Substitution effects in a minibinder against bacterial acylphosphatase

The site on bacterial acylphosphatase posed a mixed chemical problem. It offered a strand with backbone groups available for hydrogen bonding, next to a helical surface, and its aromatic side chains lay among acidic and basic ones. A binder had to cover the nonpolar surfaces without leaving polar groups buried and unpaired.

Target sequence: MKRMQVFFSGRVQGVGFRFTAERLARRFEVTGFVRNLEDGRVEVVAEGEEPELVRFLTAIRESGMKYHIENVETKWTEPVGTFRKFGINY

Starting 94-residue minibinder: GDFDPNYDYKLLGKSITPHIFKDPDDPKKLVLGIYRAKTYLVTDKKTGKQFELTKSKVKHYRFPKSDLKKGLKFVKKLIKANKKKADVSFKLSV

The two are predicted to dock like this:
């Protein structure tokens, strides 16, 4: 069980990124959220088994959003355990 | 996102992944995405706690499908120039 905090930069807002991440999350055993940040980035926070998290991140990076992504930062930490599902935070 | 002065960053490794794929906006074009990543061991100066941080950037170059052979030659040169300095892998999705 791990936690990843991922920041996506580029033309990532206003392009359906959050809906894409939420839809993809349903294919994996992960919980957490995706949200837009005021600085123009998209943040994904996810908890699950590390192989599931890696597959989820890969699916996002190789999705229809890949052309919009210019930078990705990923921080791996211990889980907090407060999420029940994966959703969009506004 | 940039380096935080409250942390020490030790570079663990680098990777470069060129990826050629179809342009989602133009069916006559391809895109070369050059993905560069650095992975750090990050140490909190105050607590000594550590975590891994991967920072990656991609640059996209659009080109006509008819130039695929030129694109492949460029990727081969890029791989040759960098394979001693980073983990390199090529992905073709066309």
């Amino acid at each position: 069980m791990k936690r990843m905090q991922v920041f996506f930069s580029g033309r990532v807002q206003g392009v359906g990124f959050r809906f894409t991440a939420e839809r993809l999350a349903r294919r994996f055993e992960v919980t957490g959220f995706v949200r837009n940040l005021e600085d123009g980035r998209v943040e994904v926070v996810a908890e699950g088994e590390e192989p599931e998290l890696v597959r989820f991140l890969t699916a996002i990076r190789e999705s229809g959003m890949k052309y919009h992504i210019e930078n990705v930062e990923t921080k791996w930490t211990e889980p907090v355990g407060t999420f029940r599902k994966f959703g969009i935070n506004y | 996102g940039d380096f935080d002065p409250n942390y020490d960053y030790k570079l663990l490794g680098k990777s470069i992944t060129p990826h050629i794929f179809k342009d989602p906006d133009d069916p006559k074009k391809l895109v070369l995405g050059i993905y560069r990543a650095k992975t750090y061991l990050v140490t909190d100066k105050k607590t000594g706690k550590q975590f891994e941080l991967t920072k990656s950037k991609v640059k996209h170059y659009r080109f006509p499908k008819s130039d695929l052979k030129k694109g492949l030659k460029f990727v081969k040169k890029l791989i040759k120039a960098n394979k001693k300095k980073a983990d390199v892998s090529f992905k073709l999705s066309v």

All structures and outcomes were computed, not measured, with each effect judged by comparing predicted interfaces. Substitutions were made in the binder, and target residues are identified as such. The starting design served as the first lead.

Design 1 combined P24→N and H60→E and was predicted to bind far worse. Loop residue P24 and third-strand residue H60 had both rested against target Y67. The variant could not be placed reliably on the target, so its contacts were unknown and the two effects could not be separated.

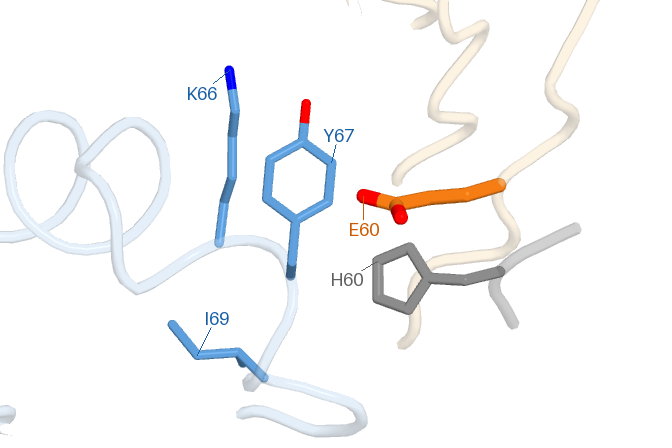
H60→E is shown near target K66, Y67 and I69, with the old side chain gray, the new one orange and target residues blue. Throughout, dashed lines are the polar contacts of just the one model drawn; only those that persist from model to model count as bonds in the text.

Design 2, S56→A in the third strand, was expected to be a stronger binder and became the current lead. Alanine kept the backbone pairing with target V72 but gave up serine's additional hydrogen bond to it. Elsewhere, H19 met target E62, Y35 met target R61, and H60 bonded to the backbone of target K66. Removing the hydroxyl may have let the wider interface settle more favorably.

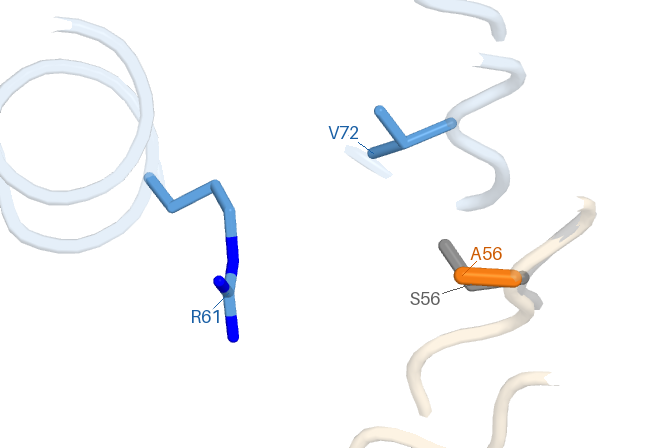
S56→A is shown with target R61 and V72.

Design 3 added D23→H and V58→I, was predicted to bind far better, and took over as the current lead. Loop residue D23 had only grazed target Y67, whereas histidine lay against it. In the third strand, I58 retained the backbone bond to target E70 and also contacted target I69, E70 and N71. Both larger side chains plausibly buried more surface, although H19 lost contact with target E62.

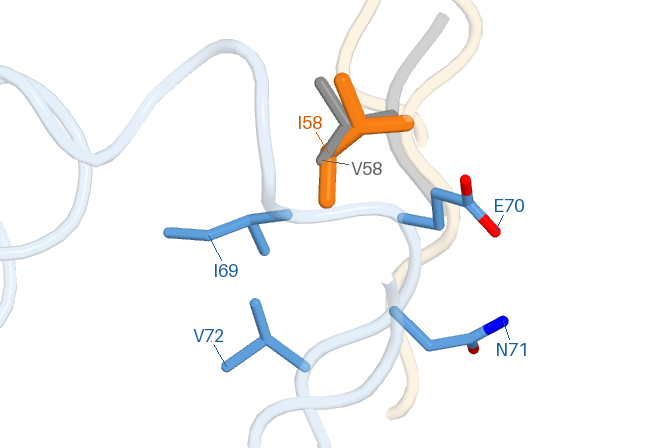
V58→I is shown with target I69, E70, N71 and V72.

With K55→I, design 4 was expected to be a much weaker binder. The third-strand lysine had lain along target E73 and formed a salt bridge with it, which isoleucine cannot do. No dependable binding geometry emerged, suggesting that this pairing helped locate the strand.

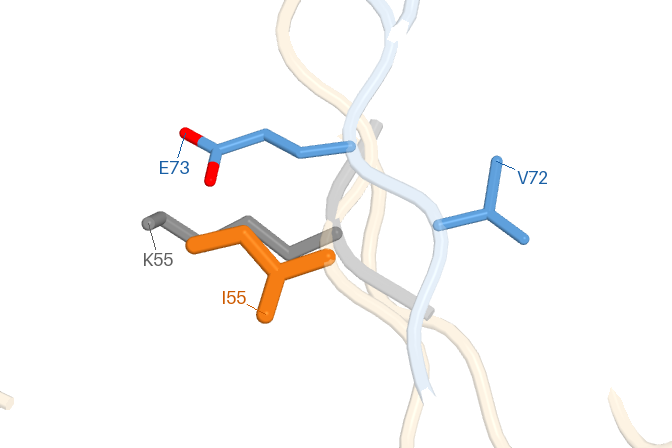
K55→I is shown with target V72 and E73, with the variant overlaid on the earlier design's pose.

Design 5 carried F21→K and was predicted to bind much worse. On the first strand, phenylalanine had covered target K66 and Y67. Lysine instead brought a positive charge close to target K66, probably trading nonpolar contact for repulsion. I58 also lost its packing along the target strand.

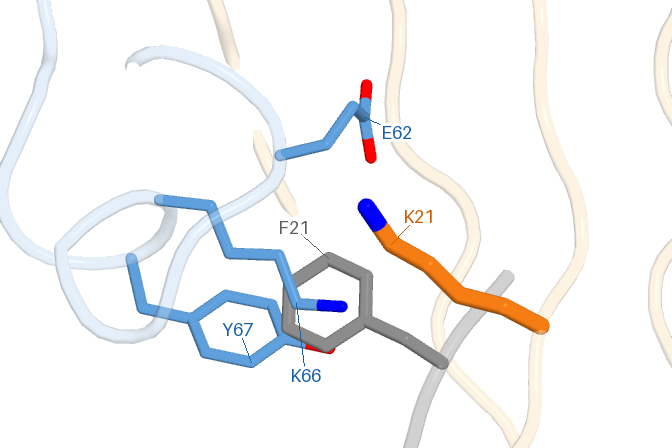
F21→K is shown with target E62, K66 and Y67.

F51→T and E52→D gave design 6, expected to be a far weaker binder. In the third strand, F51 had leaned on target K75, but the smaller threonine only brushed target W76. D52 kept the backbone bond to that tryptophan without glutamate's packing against it. Backbone pairing thus appeared insufficient without side-chain coverage.

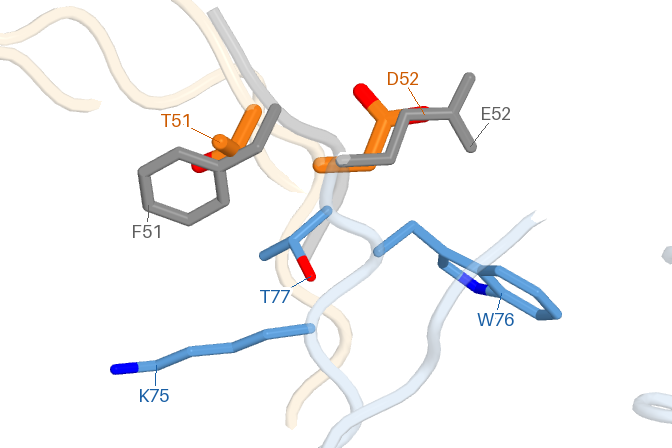
F51→T and E52→D are shown with target K75, W76 and T77.

Design 8 is described after design 7, which paired F21→P with K55→T and was predicted to bind far worse. That pair removed both the ring against target K66 and Y67 and the charge facing target E73, and no reliable complex was obtained. Proline, lacking a backbone amide hydrogen, may also have disturbed the first strand.

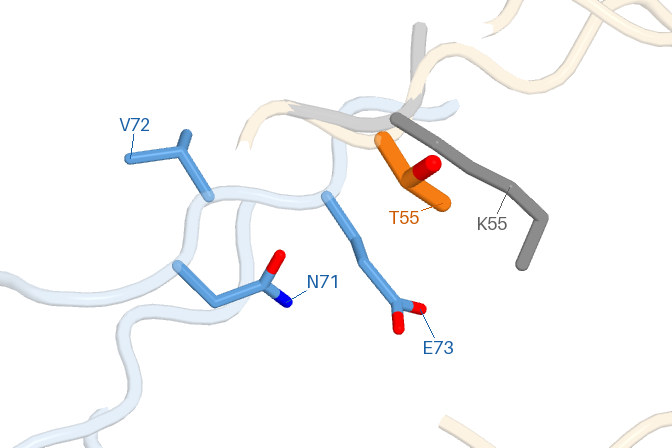
K55→T is shown with target N71, V72 and E73.

For design 8, E52→I with L53→F, predicted binding was essentially unchanged, and neither substitution was retained. Isoleucine preserved both the backbone bond and the packing with target W76. L53 had touched target E73 and K75, whereas phenylalanine reached only the former. The changes were either individually mild or offset each other.

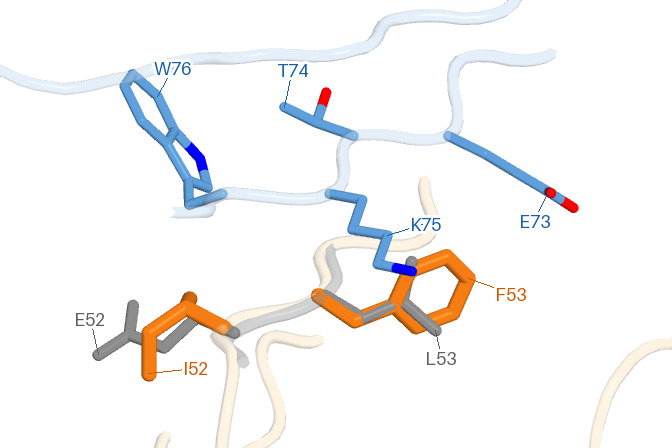
E52→I and L53→F are shown with target E73, T74, K75 and W76.

Design 9, containing T54→I and H60→E, was expected to be a much weaker binder. Third-strand position 54 kept its backbone bond to target T74. E60 remained against target Y67 but lost histidine's bond to the backbone of target K66, possibly because a carboxylate cannot donate a hydrogen bond. Packing by I58 and K91 also diminished, and neither substitution could be singled out.

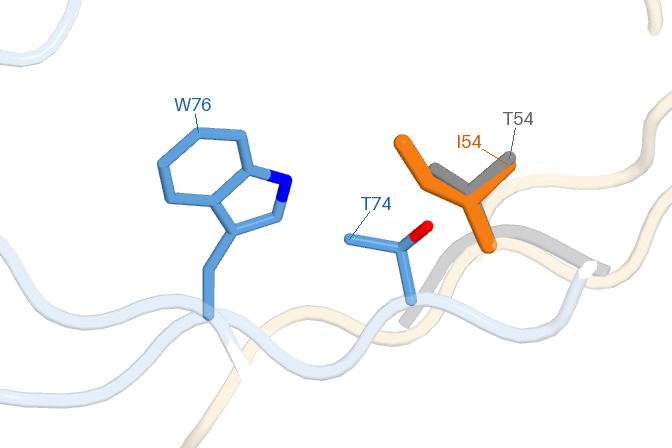
T54→I is shown with target T74 and W76.

Design 10 joined E52→I to R62→D and was predicted to bind better, making it the current lead. I52 maintained the contacts with target W76. Farther along the third strand, R62 had scarcely reached target Y67, whereas aspartate hydrogen-bonded to it, as H23 now did too. These polar partners for the tyrosine offered a plausible explanation, although neither substitution was tested alone.

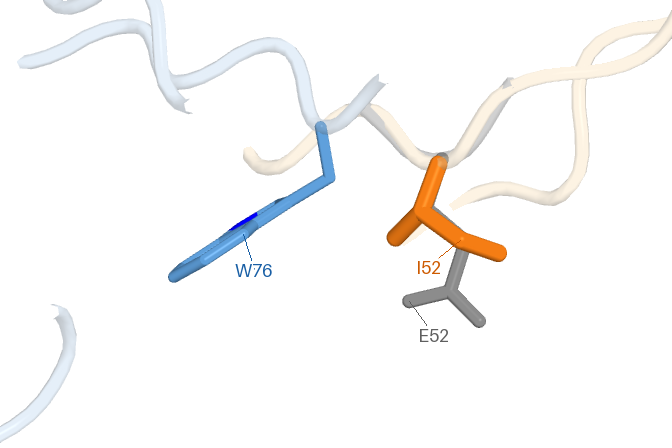
E52→I is shown with target W76.

H23→W and L53→H, in design 11, made predicted binding much worse. Tryptophan still lay against target Y67 but lacked histidine's hydrogen bond. H53 stayed against target K75 and replaced leucine's packing on target E73 with a hydrogen bond, while K55 lost its salt bridge to that glutamate. The new bond apparently did not repay these losses.

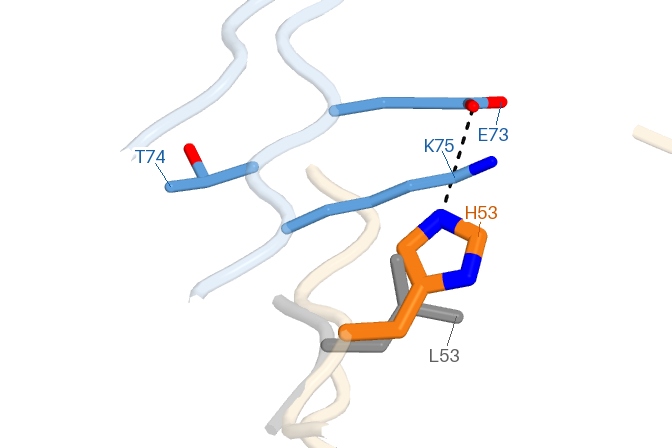
L53→H is shown with target E73, T74 and K75.

Design 12 made the reversions A56→S and D62→R and was expected to be a far weaker binder. Serine contacted target V72 as alanine had, and arginine both bonded to and lay against target Y67, so the local contacts did not explain the result. Indirect changes may have mattered, since H23 lost its bond to target Y67 and I58 parted from target I69.

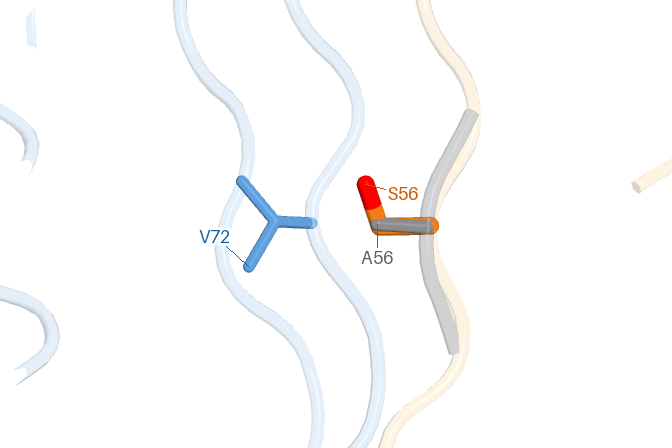
A56→S is shown with target V72.

Design 13, G1→K with H60→E, was predicted to bind much worse. The terminal glycine's backbone had bonded to target E73, while lysine found no lasting partner. E60 kept touching target Y67 but lacked the bond to target K66, and H23 came away from the tyrosine. Every design containing H60→E had fared poorly, though always with a second substitution.

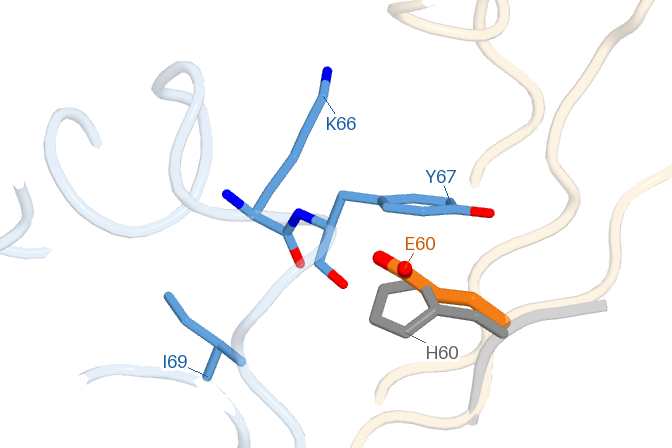
H60→E is shown with target K66, Y67 and I69.

With F21→I and D62→Y, design 14 was expected to be a far weaker binder. Isoleucine still contacted target K66 and Y67, but Y62 made only marginal contact with target Y67. That residue lost its hydrogen bonds from binder positions 62 and 23, a possible cause, although the loss of the F21 ring could also have contributed.

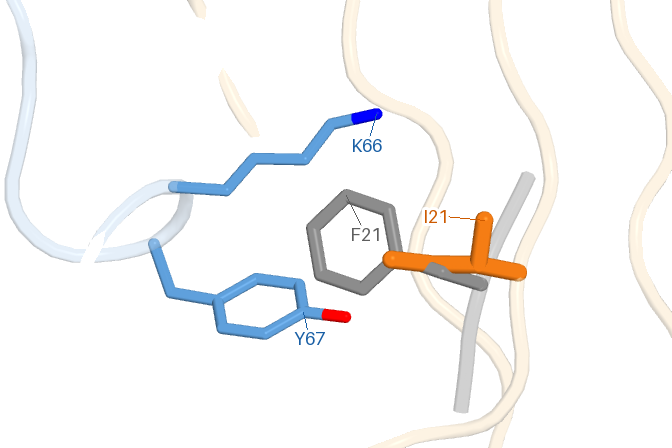
F21→I is shown with target K66 and Y67.

Design 15, I58→V alone, was predicted to bind about as well as the current lead, which was kept. Valine lost contact with target N71 but preserved the packing against target I69 and E70 and the backbone bond. This suggested that D23→H had supplied much of the gain in design 3, although the backgrounds differed.

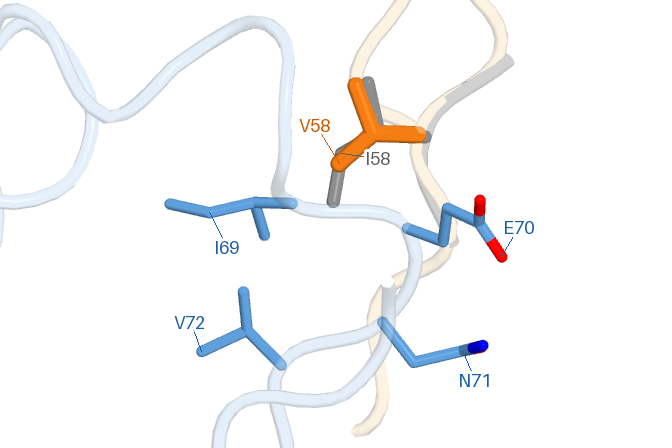
I58→V is shown with target I69, E70, N71 and V72.

Design 16 combined L53→H with D62→E and was predicted to bind far worse. Where leucine had spanned target E73 and K75, histidine only skimmed target E73 and T74. The binder's E62 kept the bond to target Y67 and added packing, but H23 lost its own bond there. Either reduced strand coverage or an altered geometry around the tyrosine could have been responsible.

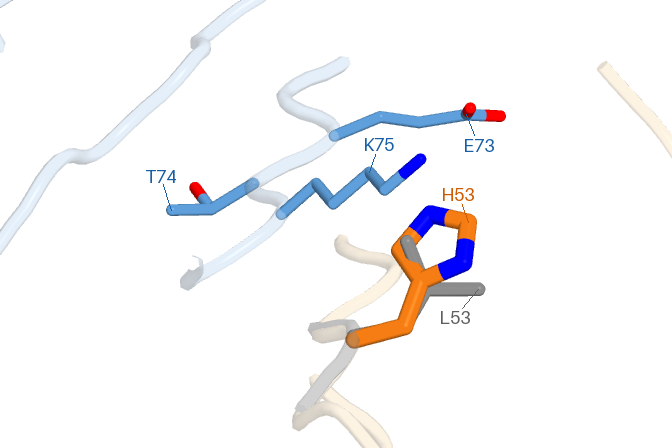
L53→H is shown with target E73, T74 and K75.

Design 10 was the best overall, carrying D23→H, E52→I, S56→A, V58→I and R62→D. Its interface was modelled with confidence, and it was expected to be a far stronger binder than the starting design.

Final sequence: GDFDPNYDYKLLGKSITPHIFKHPDDPKKLVLGIYRAKTYLVTDKKTGKQFILTKAKIKHYDFPKSDLKKGLKFVKKLIKANKKKADVSFKLSV

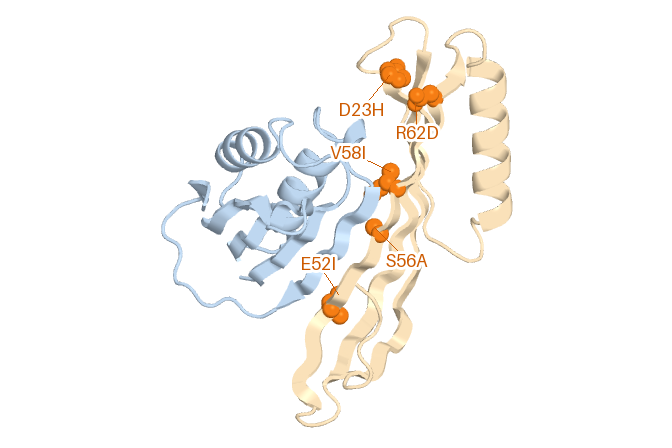
The whole final complex is shown with the target pale blue, the binder pale orange and side chains that differ from the start as orange spheres.

Overall, the predictions favored a binder strand whose positions 52, 54, 56 and 58 paired with the backbone of target W76, T74, V72 and E70. They preferred alanine to serine at 56, accepted isoleucine or valine at 58, and favored lysine at 55 opposite target E73. The best designs also kept hydrophobic F51 and L53 against target K75. Around target K66 and Y67, the favored arrangement combined phenylalanine at 21 with hydrogen-bonding histidines at 23 and 60 and aspartate at 62. The clearest changes to avoid were a positive charge at 21 and loss of the lysine at 55. Paired substitutions also argued, less directly, against glutamate at 60, histidine at 53, smaller polar residues at 51 and 52, and bulkier residues at 23 or 62.